Substitutions in a minibinder against an isochorismatase-like protein

The target was an isochorismatase-like domain-containing protein from Actinomycetes.

Target sequence: MTDTQTPGTPALLVVDVQRDVIAESIHPEATVETIRGLVERARARSVPVIWVRHHADEELVLGSDGWQIVPELDPGEDPVVEKRYGDSFADTDLQDQLRRVGADGVVLCGAQTDACIRGTFYGALYRGYPVTLVSDAHTTGDLRPWGAPVGPEESIALLNLYAENTSLPGVRGSVVTAAEAFGD

Starting sequence of the 67-residue binder: SAAERRLRLNLFLLAQTLNPYFDERQFNRAYEIFLEKARAAGVTDPKDSAANGRLFRRAMRQVLREE

Computed backbone of the complex, before any changes:
Amino acid sequence: MTDTQTPGTPALLVVDVQRDVIAESIHPEATVETIRGLVERARARSVPVIWVRHHADEELVLGSDGWQIVPELDPGEDPVVEKRYGDSFADTDLQDQLRRVGADGVVLCGAQTDACIRGTFYGALYRGYPVTLVSDAHTTGDLRPWGAPVGPEESIALLNLYAENTSLPGVRGSVVTAAEAFGD
Amino acid sequence: SAAERRLRLNLFLLAQTLNPYFDERQFNRAYEIFLEKARAAGVTDPKDSAANGRLFRRAMRQVLREE
Repeated sequence: MTDTQTPGTPALLVVDVQRDVIAESIHPEATVETIRGLVERARARSVPVIWVRHHADEELVLGSDGWQIVPELDPGEDPVVEKRYGDSFADTDLQDQLRRVGADGVVLCGAQTDACIRGTFYGALYRGYPVTLVSDAHTTGDLRPWGAPVGPEESIALLNLYAENTSLPGVRGSVVTAAEAFGD
Repeated sequence: SAAERRLRLNLFLLAQTLNPYFDERQFNRAYEIFLEKARAAGVTDPKDSAANGRLFRRAMRQVLREE
């Protein structure tokens, strides 16, 4: 079989849209507004939403202002997965949460593109989940001062290119815009 | 200080970019090595991102070699 499956029942993963993470990322207001709209569309269509939040002992400290999901977004009663690695699946209950909501695929948004979004995109694929990256709903910071050879716009575009063209046996990445997500 | 906390946060985010599986123990060790190298090289300005970034990347490689 050469066909790669699209998930029959996706969940929306909202990764690390936390105050300190977003503050270090480009287009923070526009990205958060796009994600807010995406969450609304998912809820209106009964697509499960799972939130992921990063913490460590000295950075993004549990309970700190910087660790909080940005105030424009409201998880409500949705599951929230706490993580310590850039791959949202690593040492978390995320697979259990996906099973509980009956999801066989993921729709991915959040921050940062070249860190936790990249880590989670491949982490999900390697675990057999089809992944749809929402091309206009992820962002990152400018790491050129720190030695990166490209800027954040290039990092975003490159992950979108990889997501659209990456496949493994029986599973693939794909890309949609936020307006396209969840089939209007 | 605020500048030092922001430096540490930015290096933490950089580490997640370079290796999404670099854990907190590895980061703490790399940061200690980074501070030693920065002191030895006379790099004292937490806002000198290029110098700090170079030294931190070396520290990350050292941690990975130790393992």

None of these binders was made or assayed, so every structure and every effect on binding is a computed prediction.

The first mutant, Thr17→Val in the binder's first helix, was predicted to leave binding about where it was. Valine lay against target Asp114 and Leu143 as threonine had and kept the backbone hydrogen bond to target Arg118, although binder Gln16 lost its hydrogen bond to the backbone of target Gly86. Since the two side chains are similar in shape, the threonine hydroxyl probably contributed little. The starting design remained the baseline.

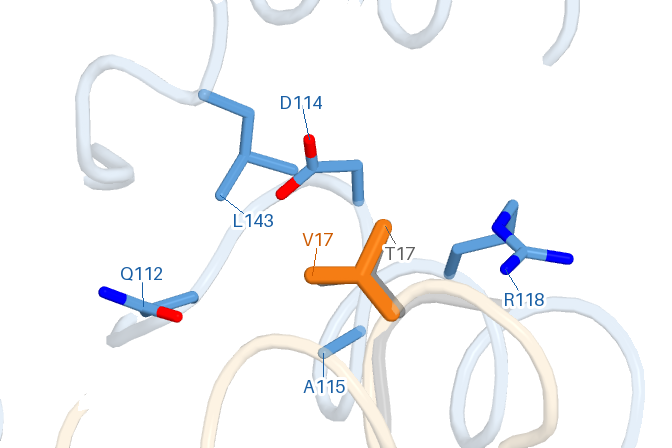
Thr17→Val beside target Asp114, Arg118 and Leu143, with the old side chain in gray, the new one in orange and target residues in blue. The close-ups each come from a single predicted structure, whose polar contacts are dashed; the discussion ignores those that don't recur across predictions.

Combining Thr17→Trp with Tyr21→His, in the loop after that helix, diminished predicted binding. The indole hydrogen-bonded to target Asp114 and reached Ala148 and Pro149, but histidine lost the tyrosine's hydrogen bond to target Asp87 and its packing against Asp87 and Ala90. Binder Gln16 again let go of target Gly86. Either substitution could have been responsible, and neither was kept.

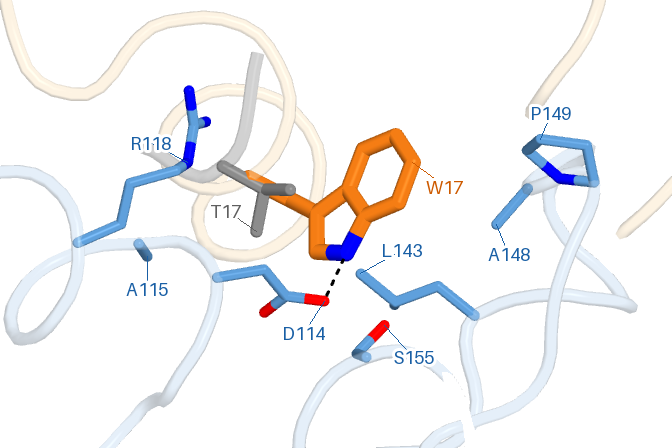
Thr17→Trp among target Asp114, Leu143, Ala148 and Pro149.

Thr17→Ala was predicted to boost binding and became the baseline. Alanine still touched target Asp114 and kept the backbone hydrogen bond to Arg118, while no longer reaching Leu143. The contacts alone did not explain the gain. One plausible reason is that alanine suits a helix better than the β-branched threonine or valine.

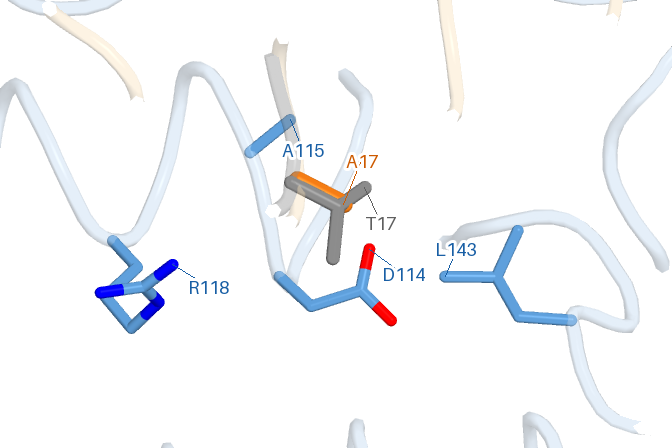
Thr17→Ala with target Asp114, Ala115, Arg118 and Leu143.

In the binder's third helix, Arg57→Tyr made no appreciable difference to predicted binding. Arginine had donated a hydrogen bond to the backbone of target Trp146, whereas tyrosine found no lasting partner on the target. That bond therefore seemed dispensable, but with nothing gained the baseline kept Arg57.

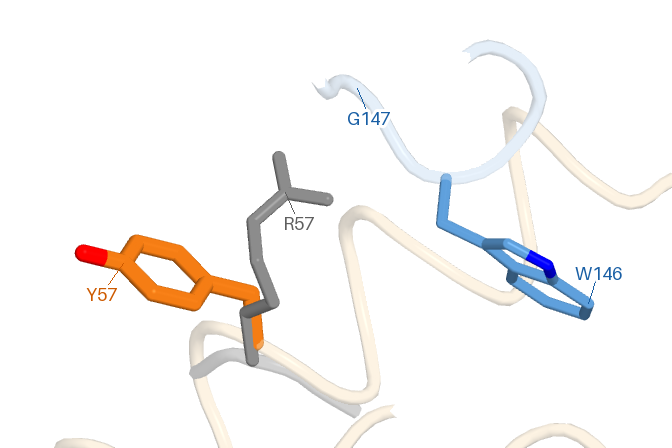
Arg57→Tyr near target Trp146 and Gly147.

The loop mutant carrying Tyr21→Phe and Asp23→Glu was predicted to diminish binding. Phenylalanine stayed against target Asp87 but, having no hydroxyl, could not hydrogen-bond to it, and it also lost touch with Ala90. Glutamate kept the aspartate's packing against target Tyr85 and added a hydrogen bond to it. The visible losses were at position 21, though the substitutions were not tested apart. Both were dropped.

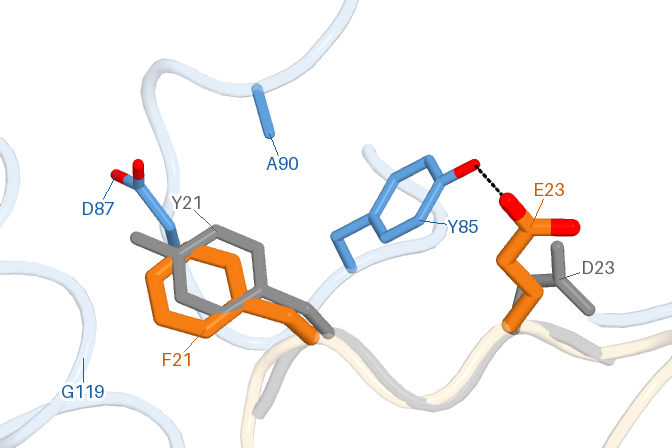
Tyr21→Phe and Asp23→Glu with target Tyr85, Asp87 and Ala90.

With Leu14→Phe in the first helix and Pro20→Ile in the loop, predicted binding was essentially unchanged. Phenylalanine added target Leu143 to the existing contact with Trp146. Isoleucine preserved the proline's backbone hydrogen bond with target Gly86 and its packing against Gly86 and Gly119, and also reached Ala115. The extra hydrophobic contact brought no evident benefit, so the baseline stood.

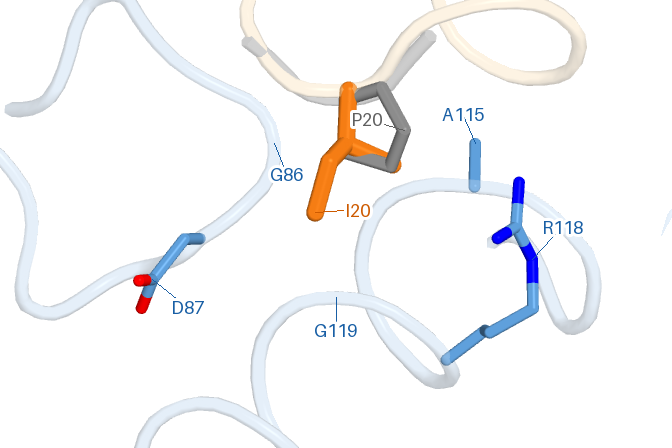
Pro20→Ile beside target Gly86, Ala115 and Gly119.

Pairing Tyr21→Phe with Ala50→Arg, in the third helix, was predicted to diminish binding sharply. Position 21 again lost its hydrogen bond to target Asp87 and its contact with Ala90. Arginine kept the backbone hydrogen bond with target Pro145 and packed against that residue, while binder Arg8 gained a salt bridge to target Glu58. The recurrence of Phe21 in a poorer mutant cast suspicion on it, but the contacts did not account for the much larger drop this time. The pair was discarded.

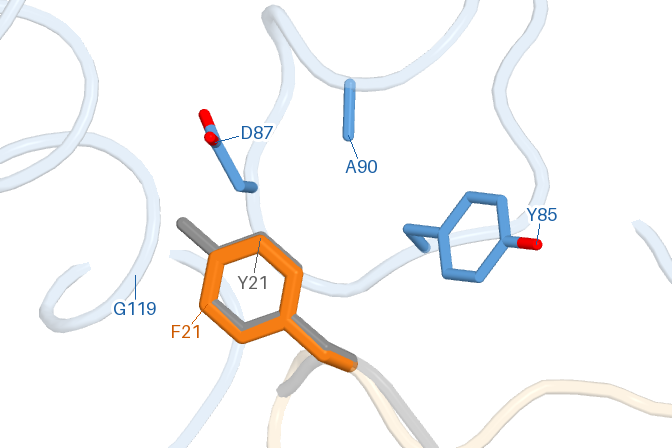
Tyr21→Phe with target Tyr85, Asp87, Ala90 and Gly119.

Leu9→Phe and Ala17→Leu, both in the first helix, together left predicted binding level with the baseline and were not adopted. Position 9 exchanged its contact with target Asp20 for Glu24, Glu59 and Leu60, and the new leucine at 17 extended to target Leu143. Meanwhile binder Phe12 came away from target His54. Both substitutions may have been neutral, or a gain from one may have offset a cost from the other.

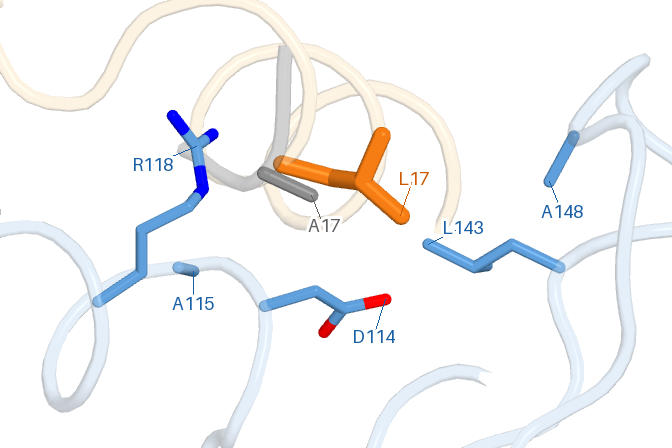
Ala17→Leu among target Asp114, Arg118, Leu143 and Ala148.

On its own, Pro20→Glu diminished predicted binding. Glutamate retained the backbone hydrogen bond with target Gly86, still lay against Gly86 and Gly119, and even formed a salt bridge with Arg118. Perhaps that bridge did not repay the cost of partly burying a carboxylate near target Asp87. Charge seemed a likelier cause than loss of the proline ring, because the mutant containing Ile20 had been tolerated. Proline stayed.

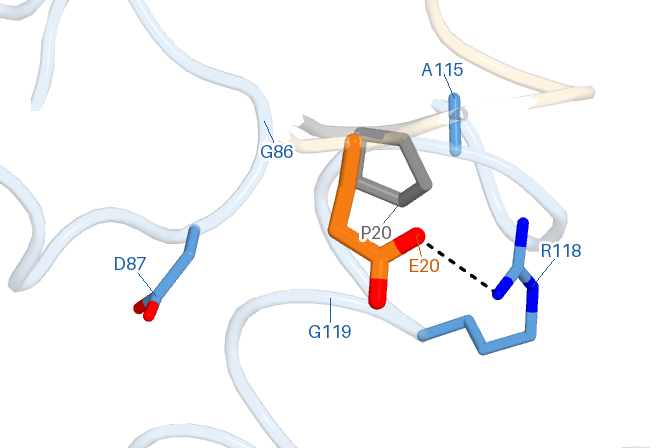
Pro20→Glu with target Gly86, Asp87, Arg118 and Gly119.

The next mutant, Ala17→Lys with Asp23→Ile, was predicted to diminish binding and was set aside. Lysine made a salt bridge to target Asp114, hydrogen-bonded to Gln112 and touched Leu143, while isoleucine rested on target Tyr85 as aspartate had. Binder Tyr21 also picked up Tyr85, but binder Leu14 lost its packing against target Trp146. That loss, or the cost of stripping water from the lysine, may have outweighed the new polar contacts, although a cost from isoleucine could not be excluded.

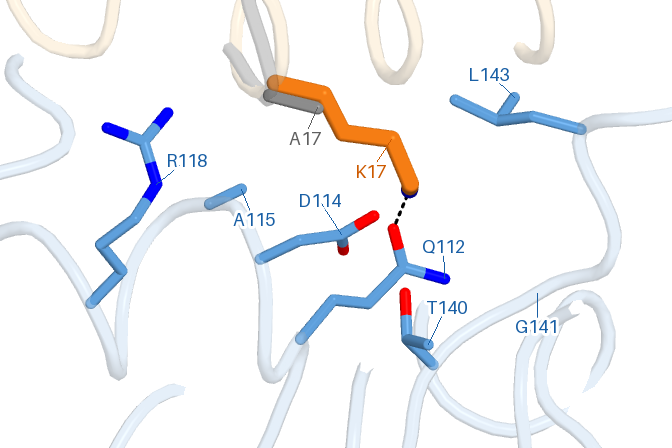
Ala17→Lys beside target Gln112, Asp114, Arg118 and Leu143.

Phe22→Ala and Asp23→Ser, neighbors in the loop, were together predicted to boost binding, and both joined Ala17 in the baseline. The interface changed too little to explain why. Phenylalanine had made no consistent contact with the target, alanine only grazed target Arg84 and Tyr85, and serine took over the aspartate's packing against Tyr85. Smaller side chains may have let the loop settle, or removing a negative charge may have suited this largely acidic site.

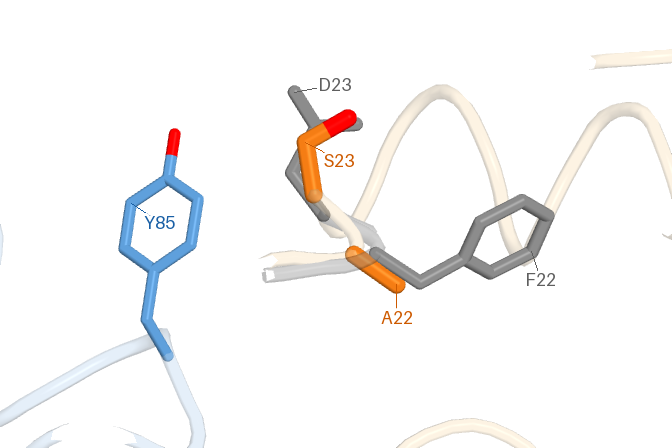
Phe22→Ala and Asp23→Ser next to target Tyr85.

Back in the first helix, Asn10→Phe with Leu13→Asn greatly diminished predicted binding. Phenylalanine simply inherited the contact with target Trp146. Leucine had packed against target Glu24, whereas its replacement only brushed that residue and Gln112, and binder Phe27 lost contact with target Glu59. Asparagine is polar and a poor helix former, which made position 13 the likelier source of the loss, though the pairing left this unproven. Neither substitution went forward.

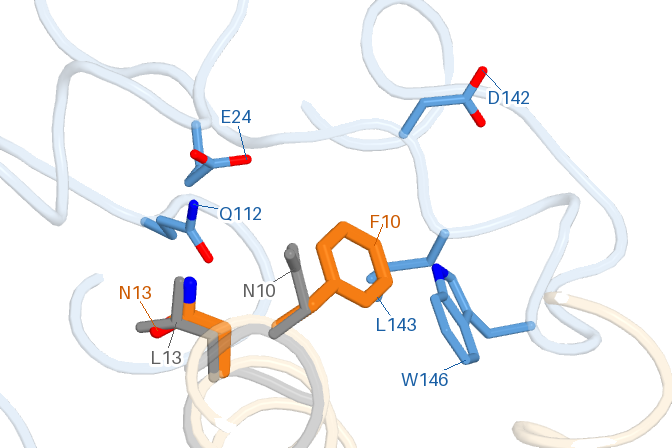
Asn10→Phe and Leu13→Asn with target Glu24, Gln112 and Trp146.

Leu9→Phe was then combined with Gln16→Leu, and this mutant was predicted to boost binding. The aromatic ring kept the contact with target Asp20 and spread across target Glu24, Glu59 and Leu60. Leucine at 16 met target His54 as glutamine had, but with a wholly nonpolar side chain. Elsewhere binder Pro20 gained target Ala115, while binder Tyr21 lost its hydrogen bond to target Asp87 and binder Phe27 parted from target Glu59. Better packing along the helix plausibly outweighed those losses, but neither substitution was tried alone, so the credit could not be divided. Both entered the baseline.

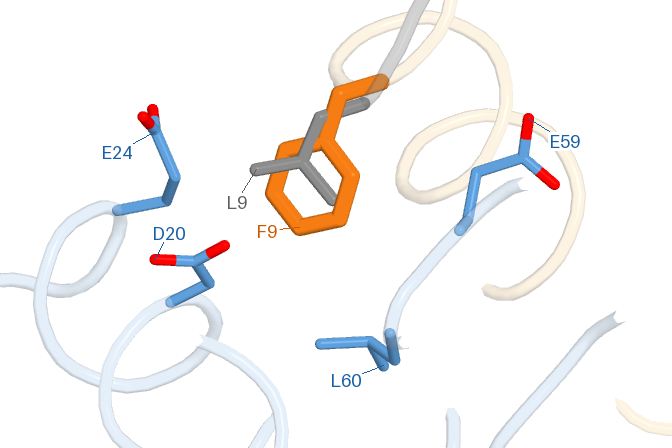
Leu9→Phe among target Asp20, Glu24, Glu59 and Leu60.

Introducing Ala17→Met together with Gly53→Val, in the third helix, diminished predicted binding. Methionine reached target Leu143, and valine pressed against target Trp146, which glycine had scarcely met. However, binder Ala50 and Arg57 lost their hydrogen bonds to the backbone of target Pro145 and Trp146, respectively, and binder Pro20 left target Ala115. The pattern suggested that added bulk had nudged the third helix off this target loop. The baseline was retained.

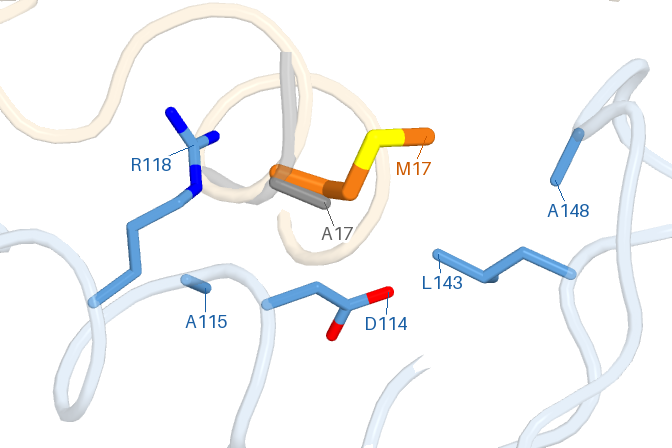
Ala17→Met with target Asp114, Arg118, Leu143 and Ala148.

The first-helix pair Leu7→Ile and Leu16→Met was predicted to diminish binding and was not kept. Isoleucine maintained the contact with target Trp146. Methionine traded the leucine's steady packing against target His54 for glancing contacts with that residue and others nearby, including Tyr85, Gly86 and Cys116, and binder Phe12 lost target Ala56. The more flexible side chain may have seated less well, though a β-branched residue at position 7 could also have cost the helix some stability.

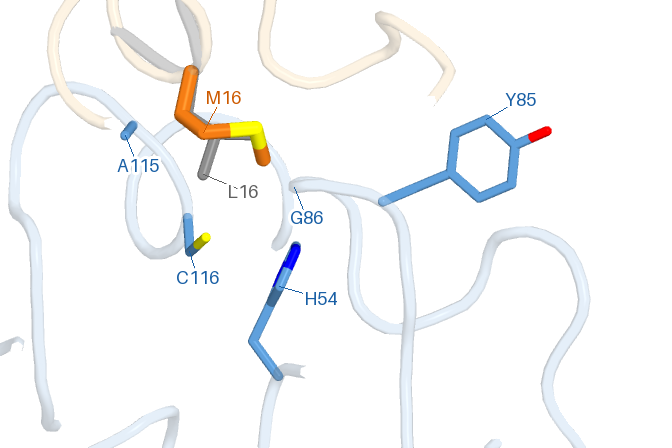
Leu16→Met beside target His54, Tyr85, Gly86, Ala115 and Cys116.

Asn10→Asp, together with Glu24→Asp in the binder's second helix, had little net effect on predicted binding. Binder Asp10 still touched target Trp146 but placed a negative charge near target Glu24. Binder Asp24 kept the salt bridge to target Arg84 and lost the hydrogen bond to the backbone of target Asp57. Elsewhere binder Tyr21 and Asn28 gained hydrogen bonds to target Asp87 and Asp57, respectively, binder Phe12 shifted from target His54 to Leu60, and binder Pro20 lost its backbone bond with target Asp87 and its contact with Ala115. Gains and losses apparently balanced, and the baseline did not change.

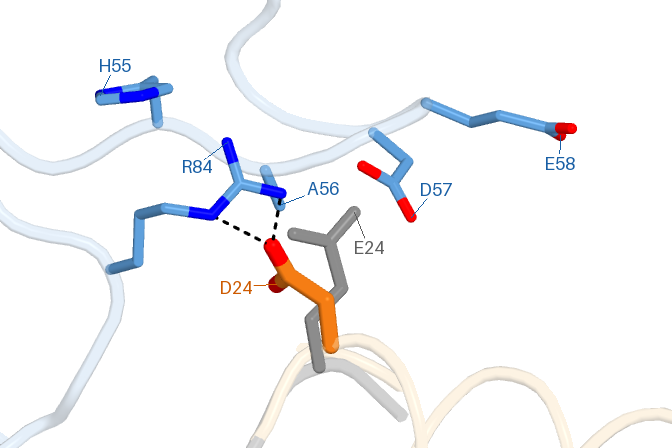
Binder Glu24→Asp with target Ala56, Asp57 and Arg84.

The best design overall thus carried Leu9→Phe, Gln16→Leu, Thr17→Ala, Phe22→Ala and Asp23→Ser. Together they were predicted to boost binding greatly over the start, and the interface was modelled with confidence.

Final binder sequence: SAAERRLRFNLFLLALALNPYASERQFNRAYEIFLEKARAAGVTDPKDSAANGRLFRRAMRQVLREE

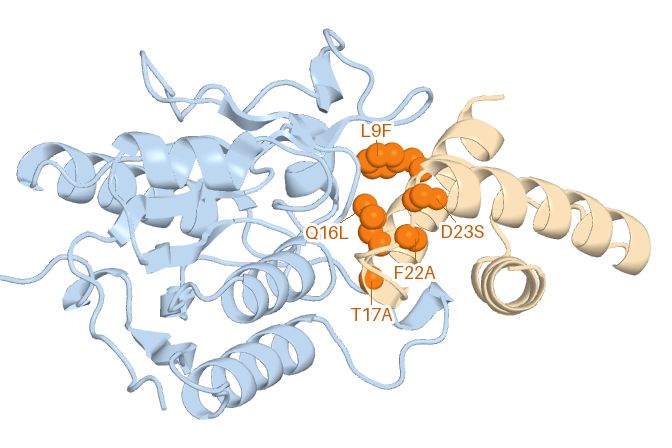
The whole final complex, with the target in pale blue, the binder in pale orange and the side chains that differ from the start as orange spheres.

Taken together, the predictions favored a binder whose first helix brought mostly nonpolar side chains to the target, despite the site's many acidic residues. Binder Leu7, Asn10, Leu11 and Leu14 gathered around target Trp146, binder Phe9 and Leu13 covered target Glu24, and binder Phe12 and Leu16 met target His54, while binder Arg8 paired with target Glu59. Alanine was the preferred residue at position 17, where no mutant with a larger side chain improved on its baseline.

In the loop, the predictions favored a nonpolar residue at 20 with its backbone bonded to target Gly86, tyrosine at 21 against target Asp87, even though its hydrogen bond did not persist, and small residues at 22 and 23. An acidic side chain at binder position 24 paired with target Arg84, and the third helix lay along target Pro145 and Trp146 with small residues at 50 and 53. The models argued against glutamate at 20 and, less certainly because they came in pairs, against asparagine at 13, methionine at 16, replacing Tyr21 and adding bulk at 50 or 53. A new salt bridge was no guarantee of better predicted binding.